The binder covers a largely helical surface of an ArsR/SmtB family transcription factor from Actinomycetaceae. Segments far apart in the target's sequence form a patch of valine, phenylalanine, leucine and alanine side chains, bordered by histidines and acidic residues.

Target sequence: MTSPDVHREVAEFFKALGNESRLRLVQALIDSDRTVSELVEITGMSQPLVSQHLKVLRQIHLIASTRTGQTVTYSLDDHHVAHVVGDAFTHITDALADPRHSHDTQETS

Starting minibinder, 68 residues: SAEAGLSRRERYRYRAESYGIYFRVSAEYAREAIRAGEASDEEIRVMLFFIDEFRYFSRRYLEKYRNA

Folding the sequences together gives this model.
């Protein structure tokens, strides 16, 4: 996929994730599907604000929603952009768990 | 999906190429946004973080492809 769509996707991606509140929501969805109520509880944001940010993230295909009965559950989308984000967060989590691993530090010997 | 019907080795190559494209496009986007003064400090940090991750995963999947 090397079309103008990639340029548009990158621009939308950076605009959406250049917001700390939206980053925290995406991070909460990396390893588990969650309802709005769960995201409110995890992030401490108000429900209207969480819902507003989720709409933005859905519009760029970073997250998806699934209805089961009366419950709506949010997850990372099965779109390649969402996989990219998931990989990045997983990678940084693994790097922090290894005290000798760092992206920006070089061993001198 | 774009990976449907691909072997494991072909998936590695596809992902390496995809991350490579994202790396190059995002690096160009970031340079232009910074040069134009249109990115906040928070936006710049996010861009540089993901640009580095795209490069990392492109290289990692390329290694997997060569070893598959």
């Amino acid at each position: 996929m090397t079309s103008p769509d990639v340029h548009r996707e990158v621009a939308e991606f950076f605009k959406a994730l250049g917001n700390e509140s939206r980053l925290r929501l995406v991070q909460a969805l990396i390893d588990s599907d969650r309802t709005v109520s769960e995201l409110v509880e995890i992030t401490g944001m108000s429900q209207p604000l969480v819902s507003q940010h989720l709409k933005v993230l859905r519009q760029i295909h970073l997250i998806a929603s699934t209805r089961t009965g009366q419950t709506v559950t949010y997850s990372l989308d099965d779109h390649h952009v969402a996989h990219v984000v998931g990989d990045a967060f997983t990678h940084i989590t693994d790097a922090l768990a290894d005290p000798r691993h760092s992206h920006d530090t070089q061993e001198t010997s | 999906s774009a990976e449907a019907g691909l072997s494991r080795r072909e998936r590695y190559r596809y992902r390496a190429e995809s991350y490579g494209i994202y790396f190059r496009v995002s690096a160009e986007y970031a340079r232009e946004a910074i040069r134009a003064g249109e990115a906040s400090d928070e936006e710049i940090r996010v861009m540089l973080f993901f640009i580095d991750e795209f490069r990392y995963f492109s290289r990692r999947y390329l290694e997997k492809y060569r070893n598959a």

Binder helix 1 lies against target Val6, Val10, Phe14 and Val84, while helix 2 reaches from target Glu20 across Phe13 and Leu17 to Ala88 and His91. Each variant is made from the template, the best design up to that point. Every structure, and every gain or loss described, is computed rather than measured.

## Variant 1: F49L+F54I

F49L+F54I is flagged in prediction as probably binding more loosely than the template. On helix 2, Leu49 keeps target Ile92 but loses Ala88, and Ile54 keeps target Val84 but loses Phe13. Binder Tyr19 gains a hydrogen bond to the target's His83 backbone and binder Ile51 meets target Phe14, yet these apparently cannot replace the reach of the aromatic rings.

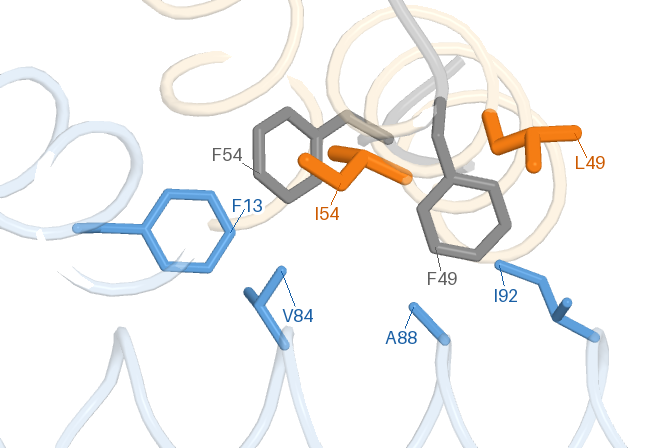
F49L+F54I beside target Phe13, Val84, Ala88 and Ile92, with old side chains gray, new ones orange and target residues blue. These views use one predicted model apiece and draw its polar contacts as dashes; a bond that most other predictions lack is treated as absent in the text.

## Variant 2: Y19K+S26L

Due to Y19K+S26L, the predicted interaction is severely undermined. On helix 1, Tyr19 rests on target Val84 and hydrogen-bonds to Asp87, while Ser26 meets target Phe14. The variant cannot be placed reliably, so a lost ring and crowding by leucine are only possible causes.

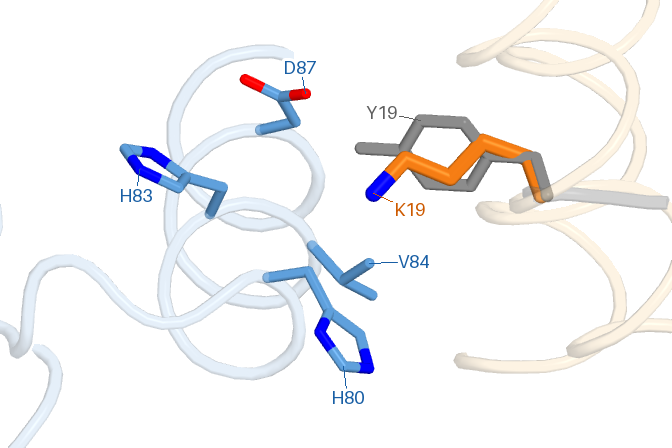
Y19K laid onto the template's pose, near target His83, Val84 and Asp87.

## Variant 3: E53V+Y61H

When introduced into this binder, E53V+Y61H greatly impairs predicted binding. Glu53 on helix 2 contacts target Ala88 and hydrogen-bonds to His91, whereas binder Tyr61 only grazes target Asp87. Valine cannot form that bond and is less suited to helices, which may contribute, although no dependable complex emerges.

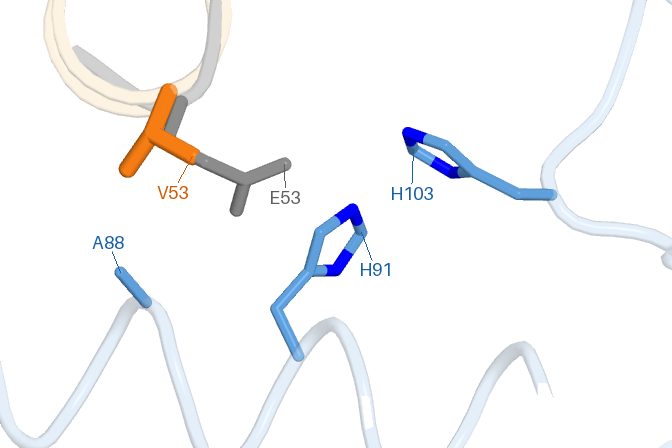
E53V with target Ala88, His91 and His103.

## Variant 4: E43H+F57Y

The E43H+F57Y variant, modelled with the target, is seemingly a far weaker binder. On the template's helix 2, Glu43 brushes target Gly18, and Phe57 lies against target Asp87 and His91. The mutations remove a negative charge and add a hydroxyl, but the variant's position is uncertain and the contacts do not explain so large a loss.

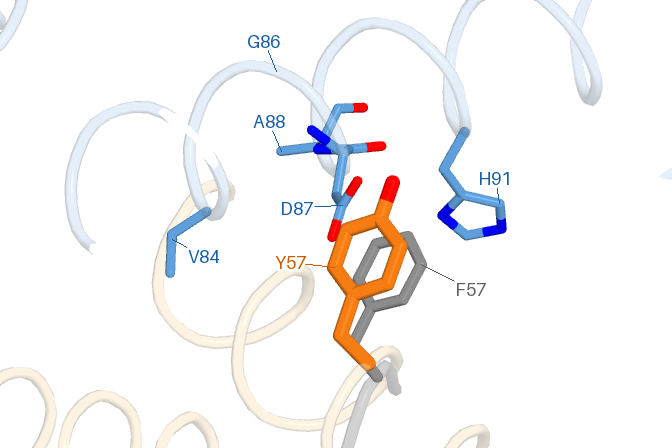
F57Y superimposed on the template's pose, beside target Asp87, Ala88 and His91.

## Variant 5: Y19L+E53D

The Y19L+E53D variant is predicted to bind less tightly than the template. Leu19 keeps target Val84 and adds His80, but gives up the hydrogen bond to Asp87. Asp53 retains target Ala88 and loses His91, suggesting that length matters here even when charge is preserved. A new hydrogen bond from binder Ser18 to target His80 does not appear to compensate.

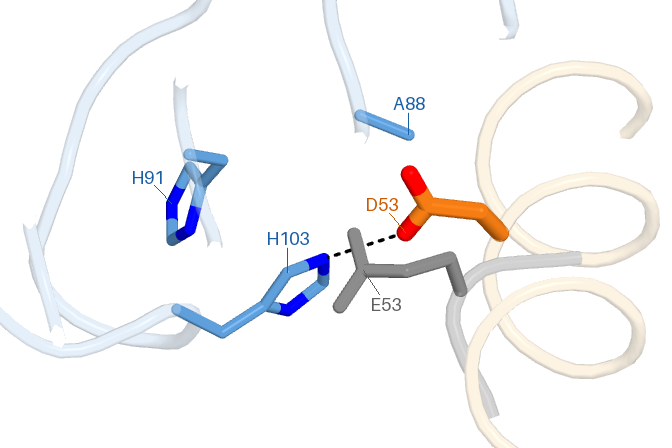
E53D with target Ala88, His91 and His103.

## Variant 6: E53I+F57Q

Prediction flags E53I+F57Q as probably looser than the template. Ile53 keeps target Ala88 and trades the His91 hydrogen bond for contact with Ile92, while Gln57 keeps target His91 but leaves Asp87. Elsewhere, binder Phe50 gains target Leu23 and binder Phe49 loses target Ala88. The added nonpolar contact seems a poor exchange for the hold on this polar edge.

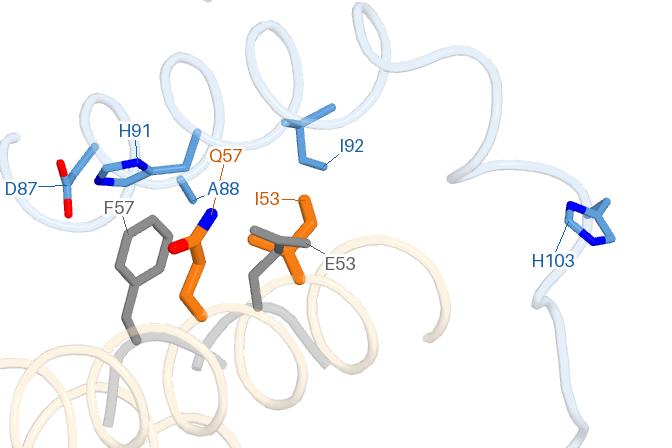
E53I+F57Q among target Asp87, Ala88, His91 and Ile92.

## Variant 7: I21L+F50H

With I21L+F50H, the computed interaction is greatly weakened. Ile21 on helix 1 touches target Thr2 and Val6, and Phe50 on helix 2 nestles among target Phe13, Phe14, Leu17, Val85 and Ala88. No well-defined binding mode remains. A polar imidazole plausibly suits that hydrophobic hollow badly, although the effect of Leu21 cannot be separated.

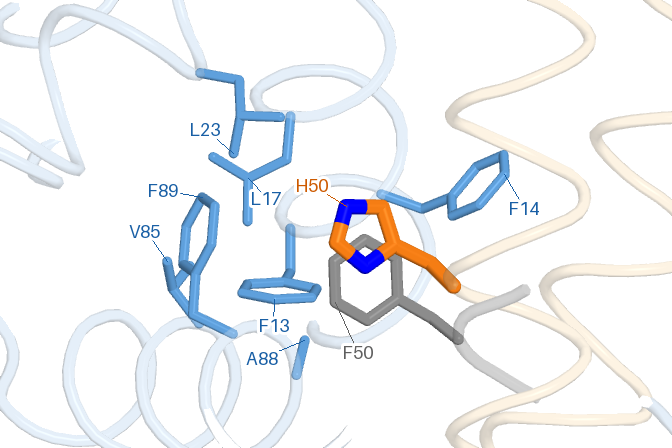
F50H among target Phe13, Phe14, Leu17, Val85 and Ala88.

## Variant 8: V25S+F49L

Introducing V25S+F49L is expected to impair binding to the target. Val25 on helix 1 sits against target Val6, His7 and Val10, which the smaller, polar serine hardly reaches. Leu49 again keeps target Ile92 and loses Ala88. Thinner packing on either helix could account for the decline.

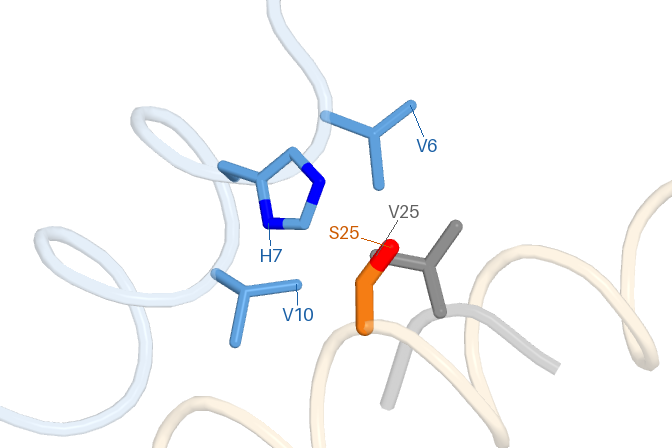
V25S facing target Val6, His7 and Val10.

## Variant 9: Y22H+S26V

Modelled in complex, Y22H+S26V appears to be a much weaker binder. Tyr22 on helix 1 hydrogen-bonds to target Glu9 and contacts Val10 and His80. Histidine may be too short to do the same, and branched Val26 may fit poorly against target Phe14, but the new arrangement is too uncertain to tell.

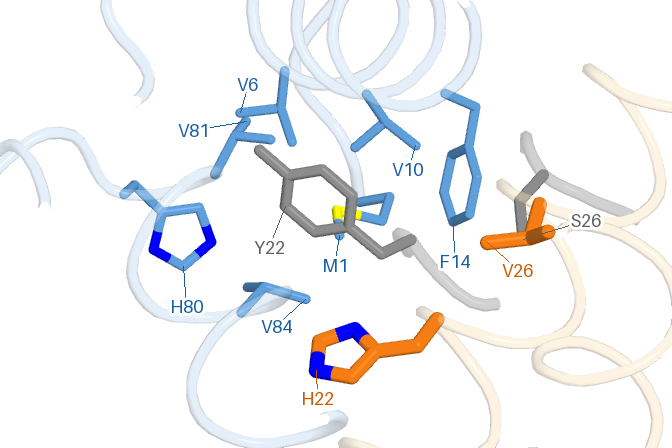
Y22H+S26V near target Val6, Val10, Phe14 and His80.

## Variant 10: D52S+Y56S

The D52S+Y56S variant is computed to bind far less tightly than the template. On helix 2, Asp52 has no lasting target contact, while Tyr56 leans on target His91. The variant finds no convincing placement. Removing the ring may uncover the histidine, and the serines may also destabilize the helix.

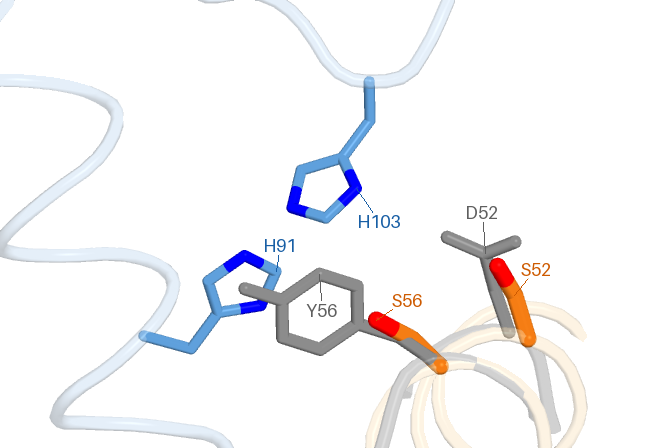
D52S+Y56S laid onto the template's pose, with target His91 and His103.

## Variant 11: Y22H+S26N

Y22H+S26N is flagged by the modelling as probably much looser than the template. Binder Tyr22, which bonds to target Glu9, is again replaced, now alongside a polar substitute for the serine facing target Phe14. The new contacts are unresolved. The repeated loss casts suspicion on His22, but both variants also enlarge binder residue 26.

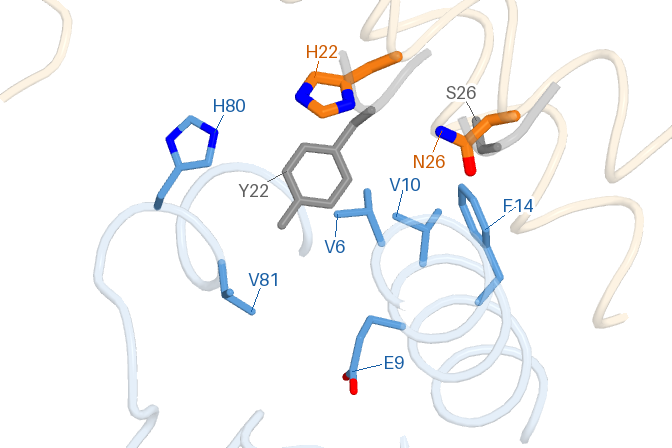
Y22H+S26N near target Glu9, Val10, Phe14 and His80.

## Variant 12: Y22A+F54L

Owing to Y22A+F54L, the modelled interaction is badly undermined. Alanine lacks the ring and hydroxyl with which Tyr22 engages target Val10, His80 and Glu9, and leucine replaces the ring lying on target Phe13 and Val84. Trimming aromatics from both helices may be why no trustworthy complex results.

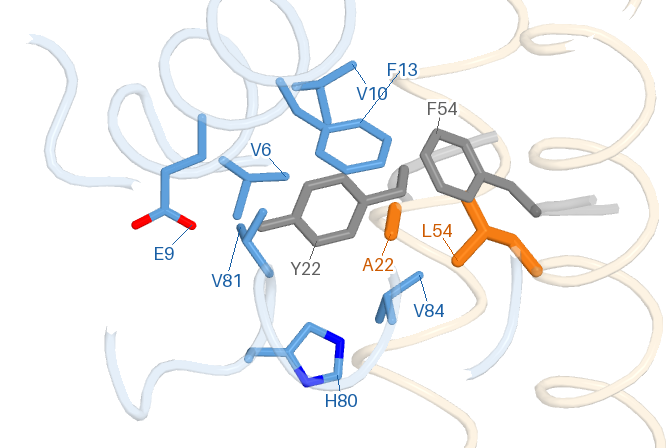
Y22A+F54L with target Glu9, Val10, Phe13, His80 and Val84.

## Variant 13: S26W+F50M

When placed in this binder, S26W+F50M sharply reduces predicted binding. Tryptophan adds considerable bulk where Ser26 meets target Phe14, and flexible methionine replaces the ring seated among target Phe13, Phe14 and Leu17. Crowding and poorer filling are both plausible, though the binder's orientation is left undetermined.

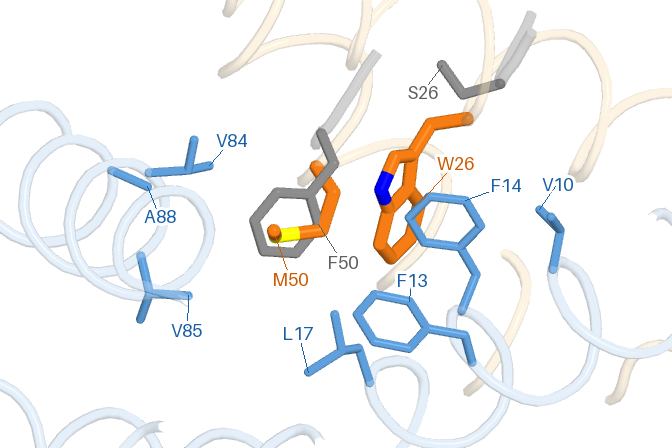
S26W+F50M around target Val10, Phe13, Phe14 and Leu17.

## Variant 14: Y19W+Y61E

The modelled Y19W+Y61E variant is seemingly a far weaker binder. Tryptophan is larger than Tyr19 and lacks its hydroxyl for bonding to target Asp87. Glu61 puts a negative charge at a position that skims the same aspartate. Either could disturb this edge, but there is no reliable geometry to confirm it.

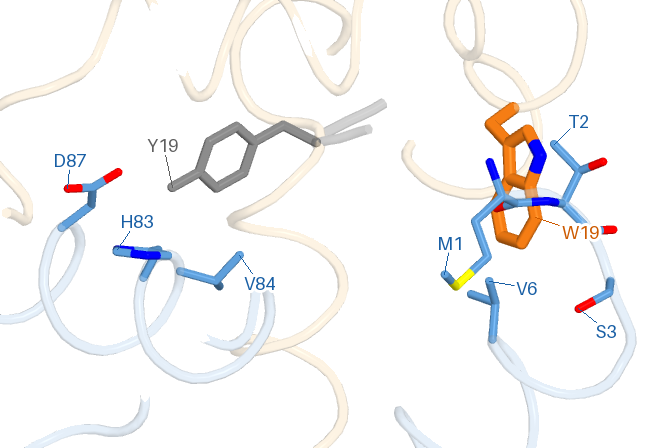
Y19W superimposed on the template's pose, near target Val6, His83, Val84 and Asp87.

## Variant 15: E42T+M47N

The E42T+M47N variant is expected to bind much less tightly than the template. On helix 2, Glu42 hydrogen-bonds to the backbone of target Glu20 while lying near its like charge, and Met47 covers target Phe14. The variant has no settled position. Threonine removes the charge, but any benefit may be outweighed by lost bonding or by a polar asparagine beside the target's ring.

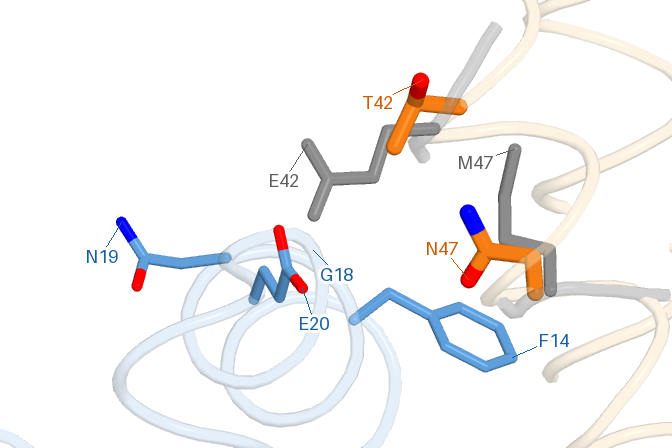
E42T+M47N laid onto the template's pose, with target Phe14, Gly18, Asn19 and Glu20.

## Variant 16: F49W+F50L

Computation flags F49W+F50L as probably looser than the template. Trp49 keeps target Ala88 and Ile92 and adds Phe89. Leu50 holds target Phe13 and Phe14 but no longer reaches Leu17, Val85 or Ala88. A larger neighbour apparently cannot make up for an underfilled central hollow.

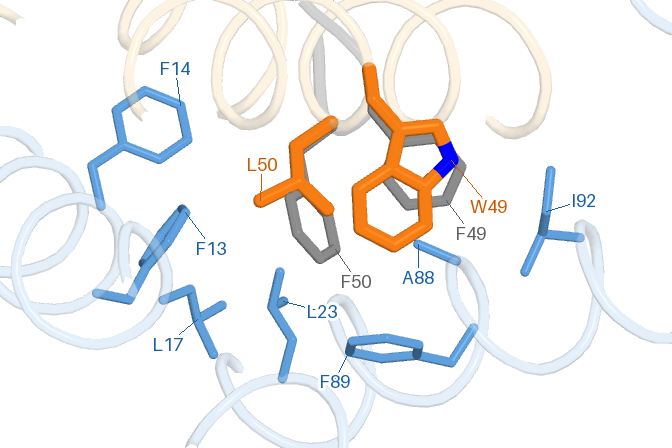
F49W+F50L among target Phe13, Phe14, Leu17, Ala88, Phe89 and Ile92.

## Variant 17: E42L+R60K

Due to E42L+R60K, the predicted interaction is reinforced. Leu42 gives up the hydrogen bond to the target's Glu20 backbone, but removes the close pairing of negative charges and settles against target Gly18, Asn19, Glu20 and Leu23. Binder residue 60, also on helix 2, has no persistent target contact before or after, so Leu42 is the likelier cause, though it is not tested alone. This variant becomes the template.

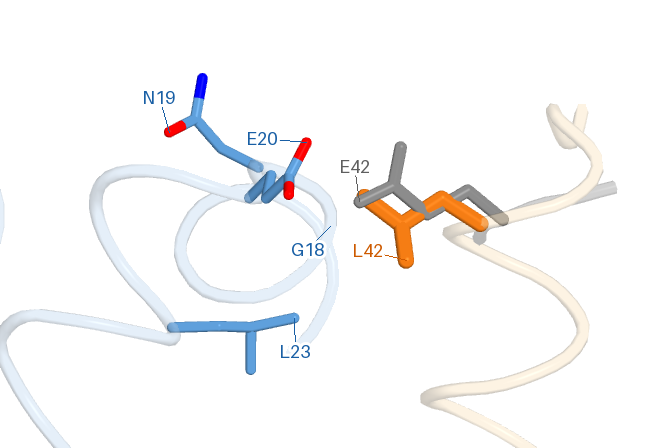
E42L beside target Gly18, Asn19, Glu20 and Leu23.

## Variant 18: M47A+F50H

When introduced into the new template, M47A+F50H severely impairs computed binding. Alanine removes most of the side chain covering target Phe14, and histidine again replaces Phe50, whose hydrophobic partners now include target Phe89. As in the earlier F50H variant, no credible placement is found, consistent with a site that disfavors polarity.

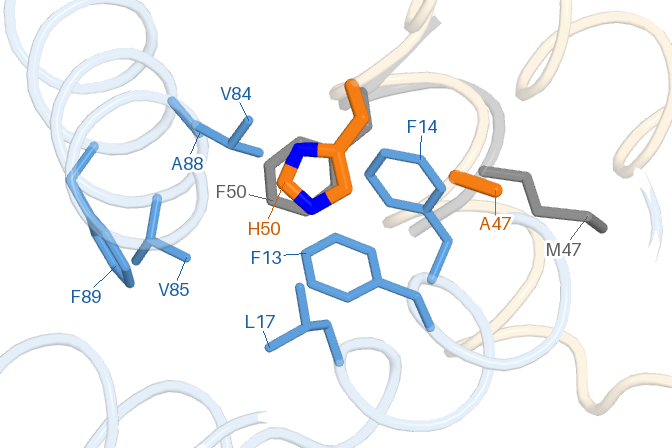
M47A+F50H among target Phe13, Phe14, Leu17, Val85 and Phe89.

## Variant 19: V25A+L42H

The V25A+L42H variant, modelled with the target, is seemingly a stronger binder. His42 keeps target Gly18 and Glu20, leaves Asn19 and Leu23, and hydrogen-bonds to the Leu17 backbone. Ala25 retains target His7 while releasing Thr2, Val6 and Val10. Binder Ser18 and Glu28 gain hydrogen bonds to target His80 and His7, respectively, and binder Tyr22 reaches target Val84. Alanine may let helix 1 settle differently while histidine restores backbone bonding without a negative charge, but their contributions are not separable. Both mutations are retained.

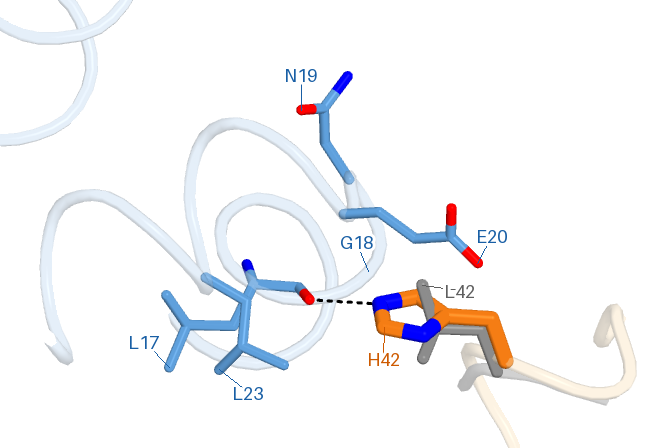
L42H beside target Leu17, Gly18, Asn19, Glu20 and Leu23.

## The resulting design

Variant 19 is the best design overall. It differs from the start by V25A+E42H+R60K and is predicted to bind far better, with a confidently modelled interface.

Final sequence: SAEAGLSRRERYRYRAESYGIYFRASAEYAREAIRAGEASDHEIRVMLFFIDEFRYFSRKYLEKYRNA

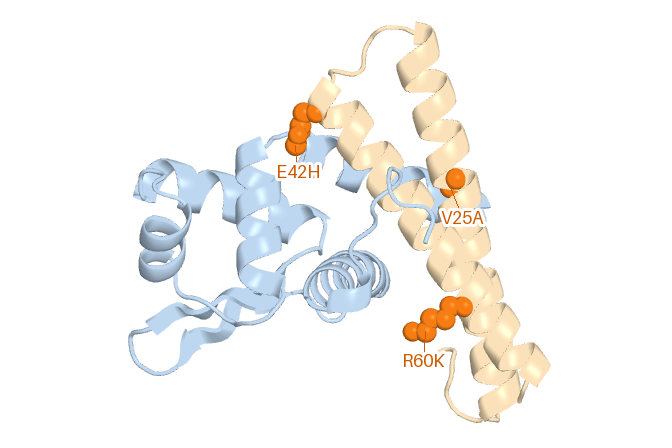
The whole final complex, with the target pale blue, the binder pale orange and the side chains of V25A+E42H+R60K as orange spheres.

## What the predictions favor

The predictions favor an aromatic core on binder helix 2. Phe50 fills the hollow around target Phe13, Phe14, Leu17 and Val85, flanked by binder Phe49, Phe54 and Met47. Every variant with a smaller or more polar residue at these positions fares worse, although mutations always come in pairs, so individual roles remain inferences.

Around that core, the preferred side chains combine packing with hydrogen bonding: binder Tyr19 with target Asp87, binder Tyr22 with target Glu9, and binder Glu53 with target His91, against which binder Tyr56 and Phe57 also lie. On helix 1, the best design has a small alanine at position 25 and keeps serine at 26, where every larger replacement accompanies a large predicted loss.

Binder position 42, facing the target from Leu17 to Glu20, appears best served by leucine's packing or histidine's backbone hydrogen bond. Removing its charge does not guarantee a gain, as E42T+M47N shows. The models argue for avoiding an acid beside target Glu20, polar groups in the hydrophobic centre, bulk at binder position 26, and shortened side chains that no longer reach the target's polar rim.